Interviewer: What surface of the target does this minibinder cover?

Designer: A mostly helical, largely nonpolar patch, edged with arginines, on a bacterial short-chain dehydrogenase/reductase. The structures and binding effects here are all computed, with nothing measured.

Interviewer: The target sequence is: MADRRHTERKGFSLGALAAGVGAVVGLKHALRPRYSFQGKTVVITGGSRGLGLVMARMLLKEGARVAICGRDVESLKRAHADLERIGGEVLTLRCDVRDQVQVDAMVGAVHEQWGAVDVLINNAGVIMVGPLESMTLEDFEEAVDVHLWGPLYTTLAVVPDMKAKGEGRIVNVSSMGGKLSIPHLVPYSASKFALVGLSDGLRTELAQDGIRVTTACPSLIRTGSPRNANFKGDHEKEYAWFHVSNSMMGVSMSAERVARKIIEACRRGDAETLVGMPAKLGAVGRALAPNLTARVLDAVNRMLPQDSTPERYKGSQSETPLTRSWLTEMSRRAAERNNENEVSLH

The starting binder is: DEELEKELEKAKKEFKKSVKEYKKLIEKSPPKDREDALLVLFLFLFLYKPFVNDEDMPIDGKITFVELLTELVKIFIELLKEKQKKRKK

Computed backbone of the complex, before any changes:
């Protein structure tokens, strides 16, 4: 009969306790000194072009010693010349991250020159676009070797010194494709999802050693220009939709802004950064409405080109007079409007 | 600035025009293709709204995004037309 005033006076609301803990944690985070890259030894895989090179430039400008590696000697030579113009300490090393022996040799060379690695950025990547029926097991092996095994090998090589110091930073550059599997990108998405899983697990277990691991998921597919990506099936039509989609995702944020967000996430020791609106929308959509997301992706796949020929083509080999003309015009107009998109990617 | 805002509105009009063309193609599609094409239309609109309304994005970035999204719609118009052509065979 007198139920109107039954309030929960006896205990804490779990929500109030959680809010109070969150506020204390937030305040402590805001009061921490800003991490400096000055004098730090940084290793960047896949640093000879694209996002890796942009990050290398930025870290050099902050006073870091920067070692980059990659498989292509000519790209490394151009990247070395680019980085030397900034000044500071640069090391360029040929390394196929799929080969643990080469990874150990690369890290050993950095250690001999500068001592322990303070910051590791796993950015090396490859991509194959085409229907599942065009893919081979070797396509999957290549993607997994580069995106999963490579970061594991580099991590195993640098972690002993980081543990001994009680401090270290590791960034694993995955992708929006590591949060949402996009049709015709199955080897890429599978391996990028695996990297997210590896990165999250390593972060949790290494946090007790003072090692901060950041998973970065940029909206751009970070194997360089779409012209350098690999295509199977009806490679001209595959290139058309992929190039427009990738350009659309990239135009909202320059490579410099993407690199800045990743570097700042690394500085803060963030667990994860979803860079750009497409990555955020994809991750949230999959998390909150997985069945609708799946139906949309099924529909996209059914509308994509279905030719399953197995031959591999570069994006540059997949242009048509029509796609070349409107892609060139769109790139020119974007460069004119968006001065921040003038950063060299070569 | 005012010139960029006018260009953005032009890009939005071209996007809406491409969506109208896509909708007409949906209406002429077999029932099987119609559901898929509607789901893809949902994706185009799901991408469009947050980007156009993003107050932190520069206007010139919005223009380029809308223009590229319009080109993506046109690509899917051609893919859907081609799919319908194959079904006649």
């Amino acid at each position: 009969m007198a139920d109107r005033r039954h309030t929960e006076r006896k205990g804490f609301s779990l929500g109030a306790l959680a809010a109070g803990v969150g506020a204390v944690v937030g305040l402590k985070h805001a009061l921490r000194p800003r991490y400096s890259f000055q004098g730090k030894t940084v290793v960047i895989t896949g640093g000879s072009r694209g996002l890796g090179l942009v990050m290398a430039r930025m870290l050099l400008k902050e006073g870091a010693r920067v070692a980059i590696c990659g498989r292509d000697v000519e790209s490394l030579k151009r990247a070395h010349a680019d980085l030397e113009r900034i000044g500071g300490e640069v090391l360029t090393l040929r390394c196929d991250v799929r080969d643990q022996v080469q990874v150990d040799a690369m890290v050993g060379a950095v250690h001999e020159q500068w001592g322990a690695v303070d910051v590791l950025i796993n950015n090396a990547g490859v991509i194959m676009v085409g229907p599942l029926e065009s893919m081979t097991l070797e396509d999957f092996e290549e993607a997994v070797d580069v995106h999963l095994w490579g970061p594991l090998y580099t991590t195993l090589a640098v972690v002993p010194d980081m543990k001994a110091k009680g401090e270290g930073r590791i960034v694993n550059v995955s992708s929006m494709g590591g949060k949402l599997s996009i049709p015709h990108l199955v080897p890429y998405s599978a391996s990028k999802f695996a990297l997210v899983g590896l990165s999250d697990g390593l972060r949790t277990e290494l946090a007790q050693d003072g090692i901060r691991v950041t998973t970065a998921c940029p909206s751009l597919i970070r194997t360089g220009s779409p012209r350098n990506a690999n295509f199977k099936g009806d490679h001209e039509k595959e290139y058309a939709w992929f190039h427009v989609s990738n350009s659309m995702m990239g135009v909202s944020m320059s490579a410099e802004r993407v690199a800045r967000k990743i570097i700042e996430a690394c500085r803060r020791g963030d667990a994860e950064t979803l860079v750009g609106m497409p990555a955020k929308l994809g991750a949230v959509g999959r998390a909150l409405a997985p069945n609708l997301t799946a139906r949309v992706l099924d529909a996209v796949n059914r509308m994509l080109p279905q030719d399953s020929t197995p031959e591999r083509y570069k994006g540059s080999q997949s242009e048509t007079p029509l796609t070349r003309s409107w892609l060139t015009e769109m790139s020119r107009r974007a460069a004119e409007r968006n001065n921040e998109n003038e950063v060299s990617l070569h | 600035d005012e010139e960029l805002e006018k260009e953005l509105e032009k890009a939005k009009k071209e996007f809406k025009k491409s969506v109208k063309e896509y909708k007409k193609l949906i209406e002429k599609s077999p029932p099987k293709d119609r559901e898929d094409a509607l789901l893809v239309l949902f994706l185009f609109l799901f991408l469009y709204k947050p980007f156009v309304n993003d107050e932190d994005m520069p206007i010139d970035g919005k223009i380029t995004f809308v223009e590229l999204l319009t080109e993506l719609v046109k690509i899917f118009i051609e893919l859907l037309k081609e799919k319908q052509k194959k079904r006649k065979k």

Residues numbered above 200 are the target's, and the rest are the binder's. We compare each variant with the reference, the best design so far.

Take E67D/E71I, in the binder's third helix. Glu67 forms salt bridges with Arg333 and Arg337, and Glu71 rests on Met330. Which binds more strongly, variant or reference?

Designer: Neither; they look equivalent in the prediction, so the reference stays. Ile71 adds Val244 and Trp326, while the shorter Asp67 touches Met330 and keeps only the Arg337 bridge. A gain and a loss may cancel.

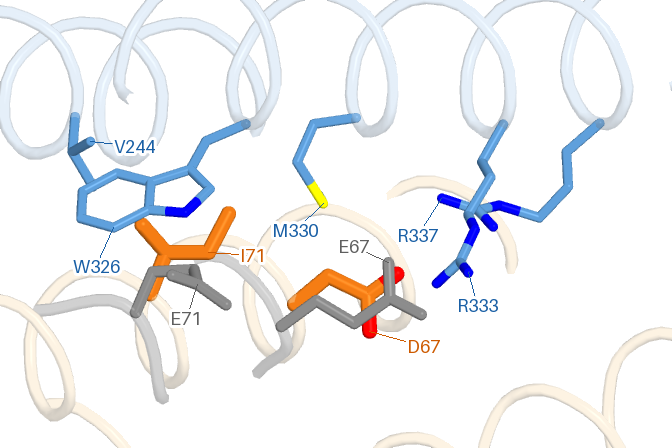
E67D/E71I beside Val244, Trp326, Met330, Arg333 and Arg337, with old side chains gray, new ones orange and target residues blue. Each close-up shows one of several predicted models, with close polar atoms joined by dashes; the discussion ignores those that don't recur across predictions.

Interviewer: Further along that helix, Leu79 lies against Pro305 in a target loop. Would binding be better or worse after L79W?

Designer: Far worse, the model predicts. No reliable bound arrangement emerges, so contacts can't explain it. Tryptophan's double ring may be too large here.

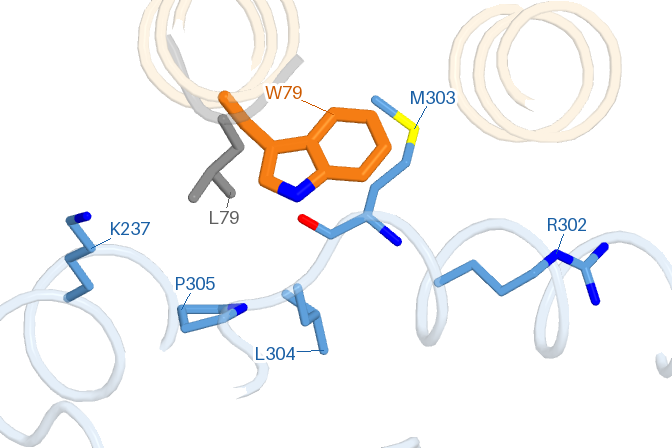
L79W overlaid on the reference pose, near Met303, Leu304 and Pro305.

Interviewer: Gly61 grazes Val251, Ile75 sits on Ala240, Trp241 and Val244, and Leu79 meets Pro305. With G61E/I75D/L79Y, would binding get stronger?

Designer: No, it is predicted to weaken sharply, leaving the binder's placement uncertain. Burying aspartate in a nonpolar patch is a plausible cost, though no mutation is isolated.

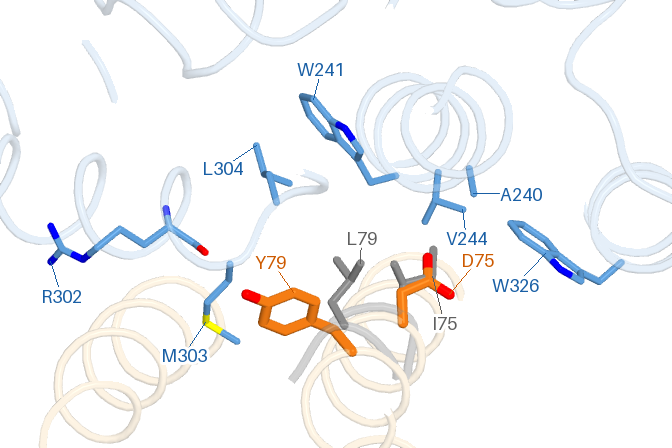
I75D and L79Y overlaid on the reference pose, near Ala240, Trp241, Val244 and Leu304.

Interviewer: Leu43, in the second helix, contacts Val296. In the third, Glu82 pairs with Lys237, and Lys83 hydrogen-bonds to the Arg302 backbone. How does L43K/E82G/K83R rank?

Designer: The reference is predicted to bind far more strongly, and the variant has no dependable pose. Putting a charge against valine could hurt, as could trading a salt bridge for helix-loosening glycine.

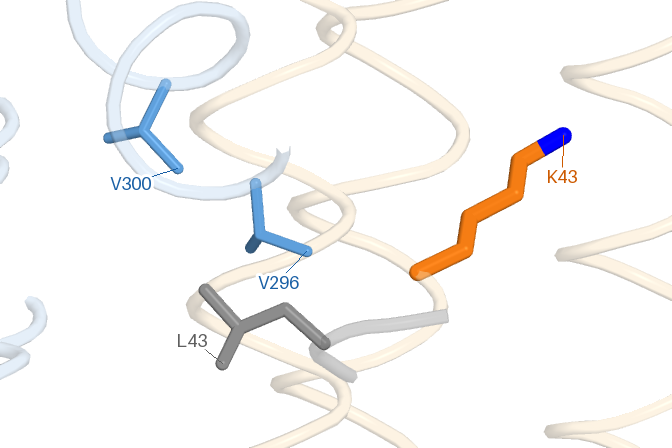
L43K overlaid on the reference pose, beside Val296 and Val300.

Interviewer: Phe65, in the third helix, leans on Met248. Better or worse after F65N?

Designer: Worse, by the prediction. Asn65 only brushes Met248, Met249 and Ser252, while the binder's Phe51 shifts onto Met248, leaving Ser252 and Met277. A small amide probably covers methionine poorly.

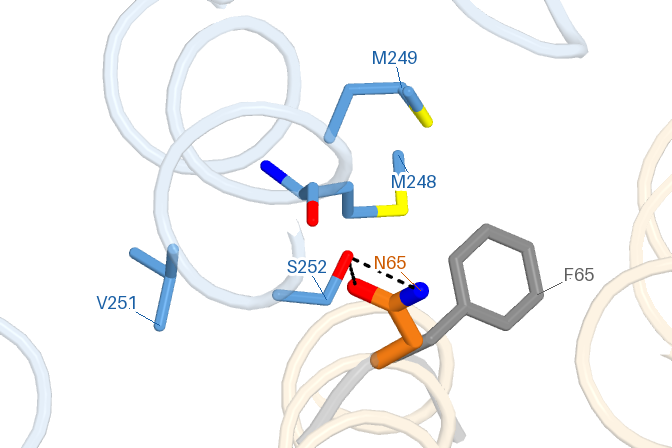
F65N with Met248, Met249, Val251 and Ser252.

Interviewer: If Lys83's hydrogen-bonding side chain at the Arg302 backbone were swapped, as K83E, would binding strengthen?

Designer: No, the model expects it to weaken greatly and finds no convincing complex. Lysine can donate a hydrogen bond to a backbone carbonyl and glutamate cannot, which may be the reason.

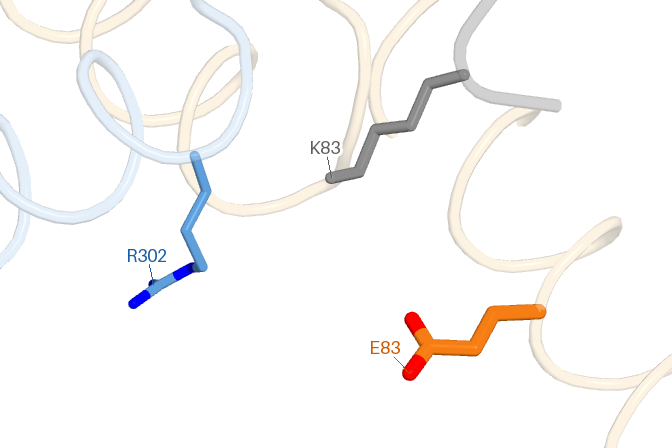
K83E overlaid on the reference pose, beside Arg302.

Interviewer: Back to Glu71, resting on Met330. How does E71L rank against the reference?

Designer: The variant is predicted to be stronger and becomes the reference. Leu71 settles against Val244 and Trp326, which probably suit a hydrocarbon better than a carboxylate. Isoleucine reaches them too, but its effect is entangled with E67D.

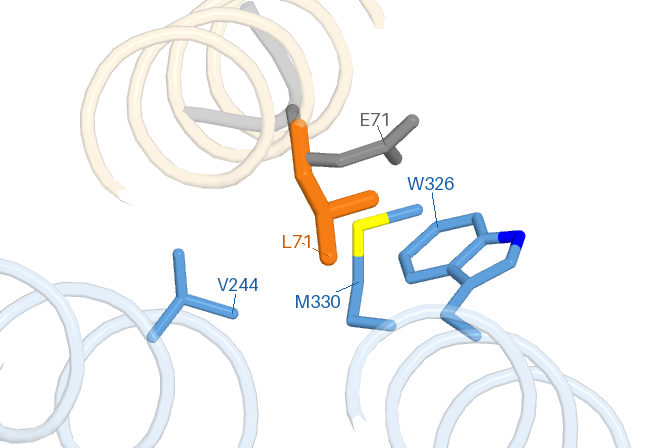
E71L with Val244, Trp326 and Met330.

Interviewer: In the second helix, Glu35 pairs with Arg295 and Phe46 touches Leu281. In the third, Leu69 touches Met248. Better or worse after E35S/F46Y/L69Y?

Designer: Worse, the model suggests. Both tyrosines keep those partners, but Ser35 makes no lasting contact and the binder's Leu39 loses Val296. The missing salt bridge is one candidate cause.

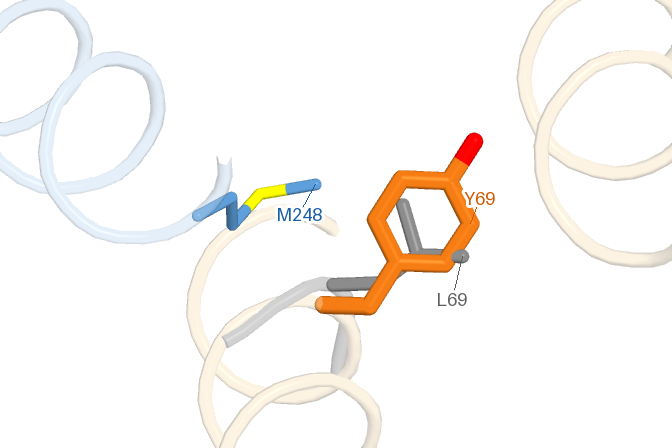
L69Y beside Met248.

Interviewer: Second-helix Asp36 touches Ala299 and pairs with Arg302, and Phe51 covers Ser252, Met277 and Pro278. Ile75 now also reaches Trp326. Would D36T/F51N/I75R strengthen binding?

Designer: No, predicted binding falls steeply, with no trustworthy pose. A salt bridge and two nonpolar side chains go together, so the blame can't be divided.

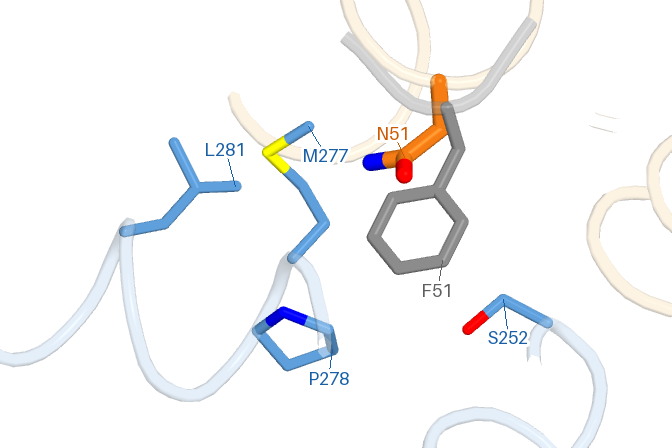
F51N overlaid on the reference pose, near Ser252, Met277, Pro278 and Leu281.

Interviewer: Leu72, midway along the third helix, nestles against Trp241 and Val244. Which binds more strongly, L72A or the reference?

Designer: The reference, by a wide predicted margin. Ala72 hardly reaches Val244, and the binder's Leu68, Ile75 and Phe76 lose Val244, Trp241 and Leu304 respectively. Leucine's bulk seems to seat this whole stretch.

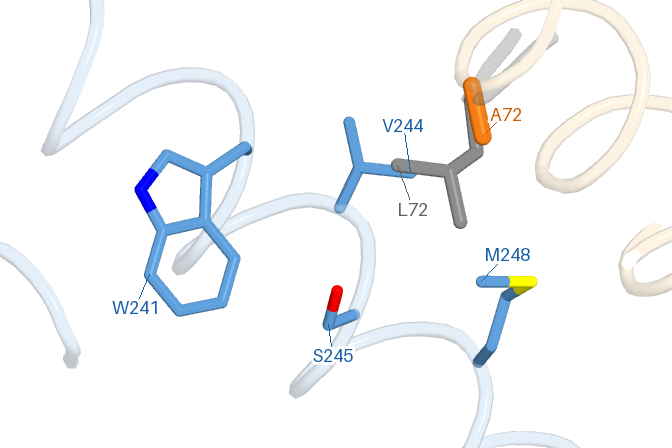
L72A with Trp241, Val244, Ser245 and Met248.

Interviewer: Glu7, in the first helix, forms a salt bridge with Arg337, as Glu35 does with Arg295. Better or worse after E7R/E35A?

Designer: Worse, according to the model. Arg7 just skims Arg333, Ala35 has no stable partner, and the binder's Leu4 and Ile63 lose Arg337. Leu39 again leaves Val296. These arginines probably prefer acidic partners, though neither mutation is isolated.

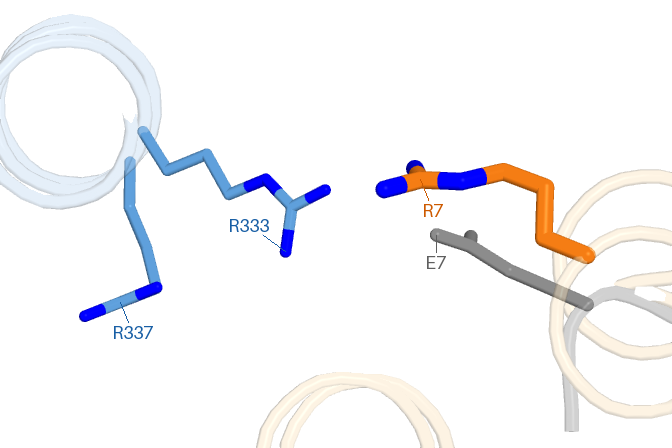
E7R near Arg333 and Arg337.

Interviewer: First-helix Tyr22 lies on Met303, second-helix Ala37 grazes it, and Gly61 grazes Val251. Would Y22F/A37G/G61Q make binding stronger?

Designer: Yes, the prediction is stronger, and all three carry forward. Phe22 and Gly37 keep much the same contacts, Gln61 presses against Val251, and the binder's Phe76 gains Val300, although Leu68 loses Val244. Glutamine may fill a gap, but the credit belongs to the set.

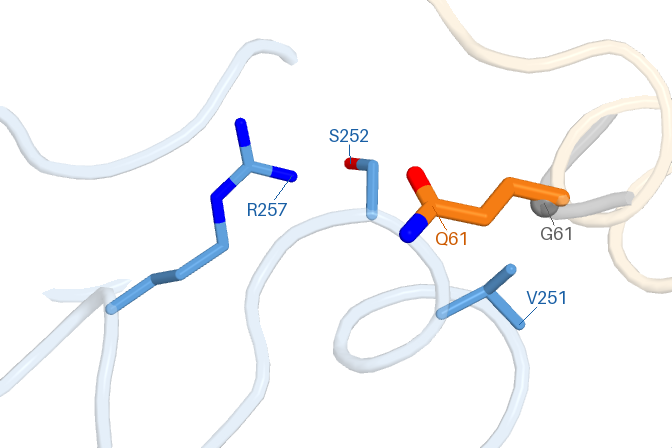
G61Q with Val251, Ser252 and Arg257.

Interviewer: Leu68 now touches Ser247 and Met248, and Leu79 still meets Pro305. How does L68Y/L79F rank?

Designer: The variant appears stronger in the model and becomes the reference. Tyr68 adds Val251 and Met330, while Phe79 spans Lys237, Trp241, Met303, Leu304 and Pro305. Broader packing probably helps, from either ring or both. Phenylalanine may fit where tryptophan is too bulky, and the earlier Tyr79 is hard to judge because it comes with two new charges.

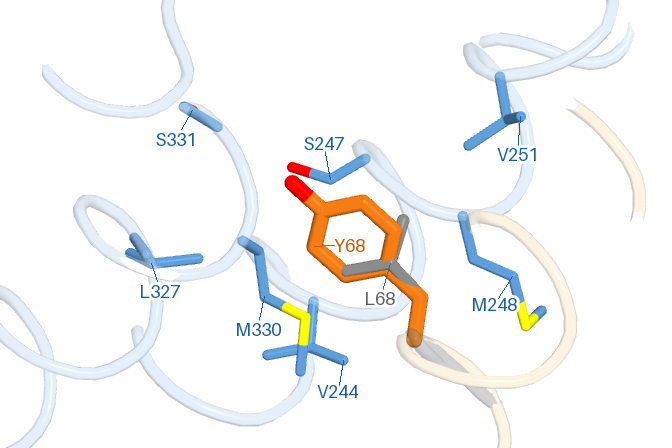
L68Y with Ser247, Met248, Val251 and Met330.

Interviewer: Asp60, early in the third helix, rests against Arg337. Better or worse after D60N?

Designer: Neither, predicted binding is similar, and the reference stays. Asn60 keeps Arg337 and adds a hydrogen bond to Asn338, which perhaps only offsets the lost charge.

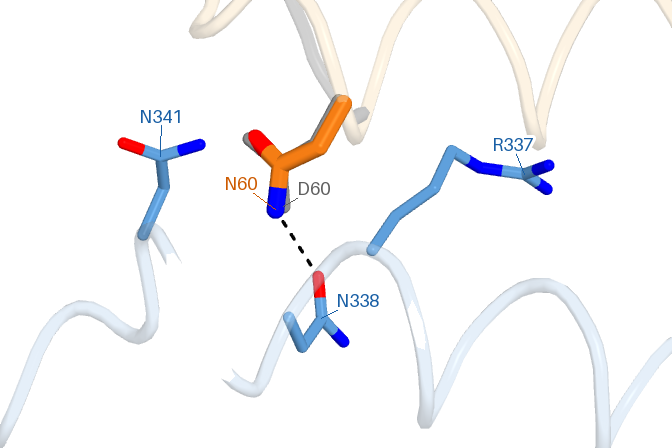
D60N with Arg337, Asn338 and Asn341.

Interviewer: Which design comes out best overall?

Designer: The one carrying Y22F/A37G/G61Q/L68Y/E71L/L79F, predicted to bind far better than the start, with a confidently modelled interface.

Its sequence is: DEELEKELEKAKKEFKKSVKEFKKLIEKSPPKDREDGLLVLFLFLFLYKPFVNDEDMPIDQKITFVEYLTLLVKIFIEFLKEKQKKRKK

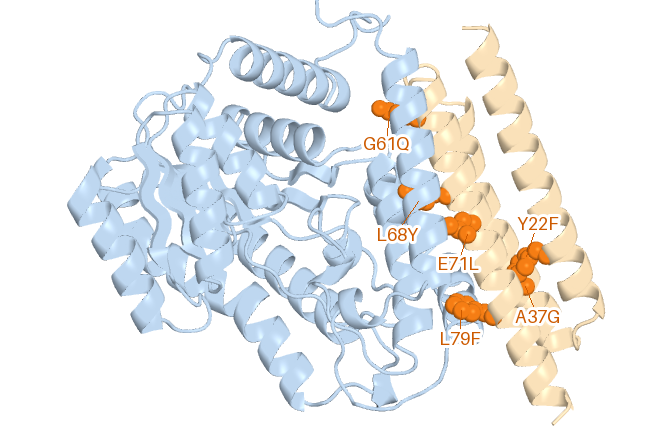
The final complex, with the target pale blue, the binder pale orange and the changed side chains as orange spheres.

Interviewer: So what does this target want from a binder?

Designer: The predictions favor a well-filled hydrophobic face on the third helix: Phe65 on Met248, and Leu71 and Leu72 around Val244, Trp241 and Trp326. They also favor Lys83 at the Arg302 backbone.

Combined mutations give less direct support for Gln61, rings at 68 and 79, nonpolar residues at 43, 51 and 75, and acids at 7, 35 and 36 facing the target's arginines. Position 60 accepts acid or amide.

The predictions argue against small replacements at 65 or 72, tryptophan at 79, glutamate at 83 and, more tentatively, charges within the nonpolar face.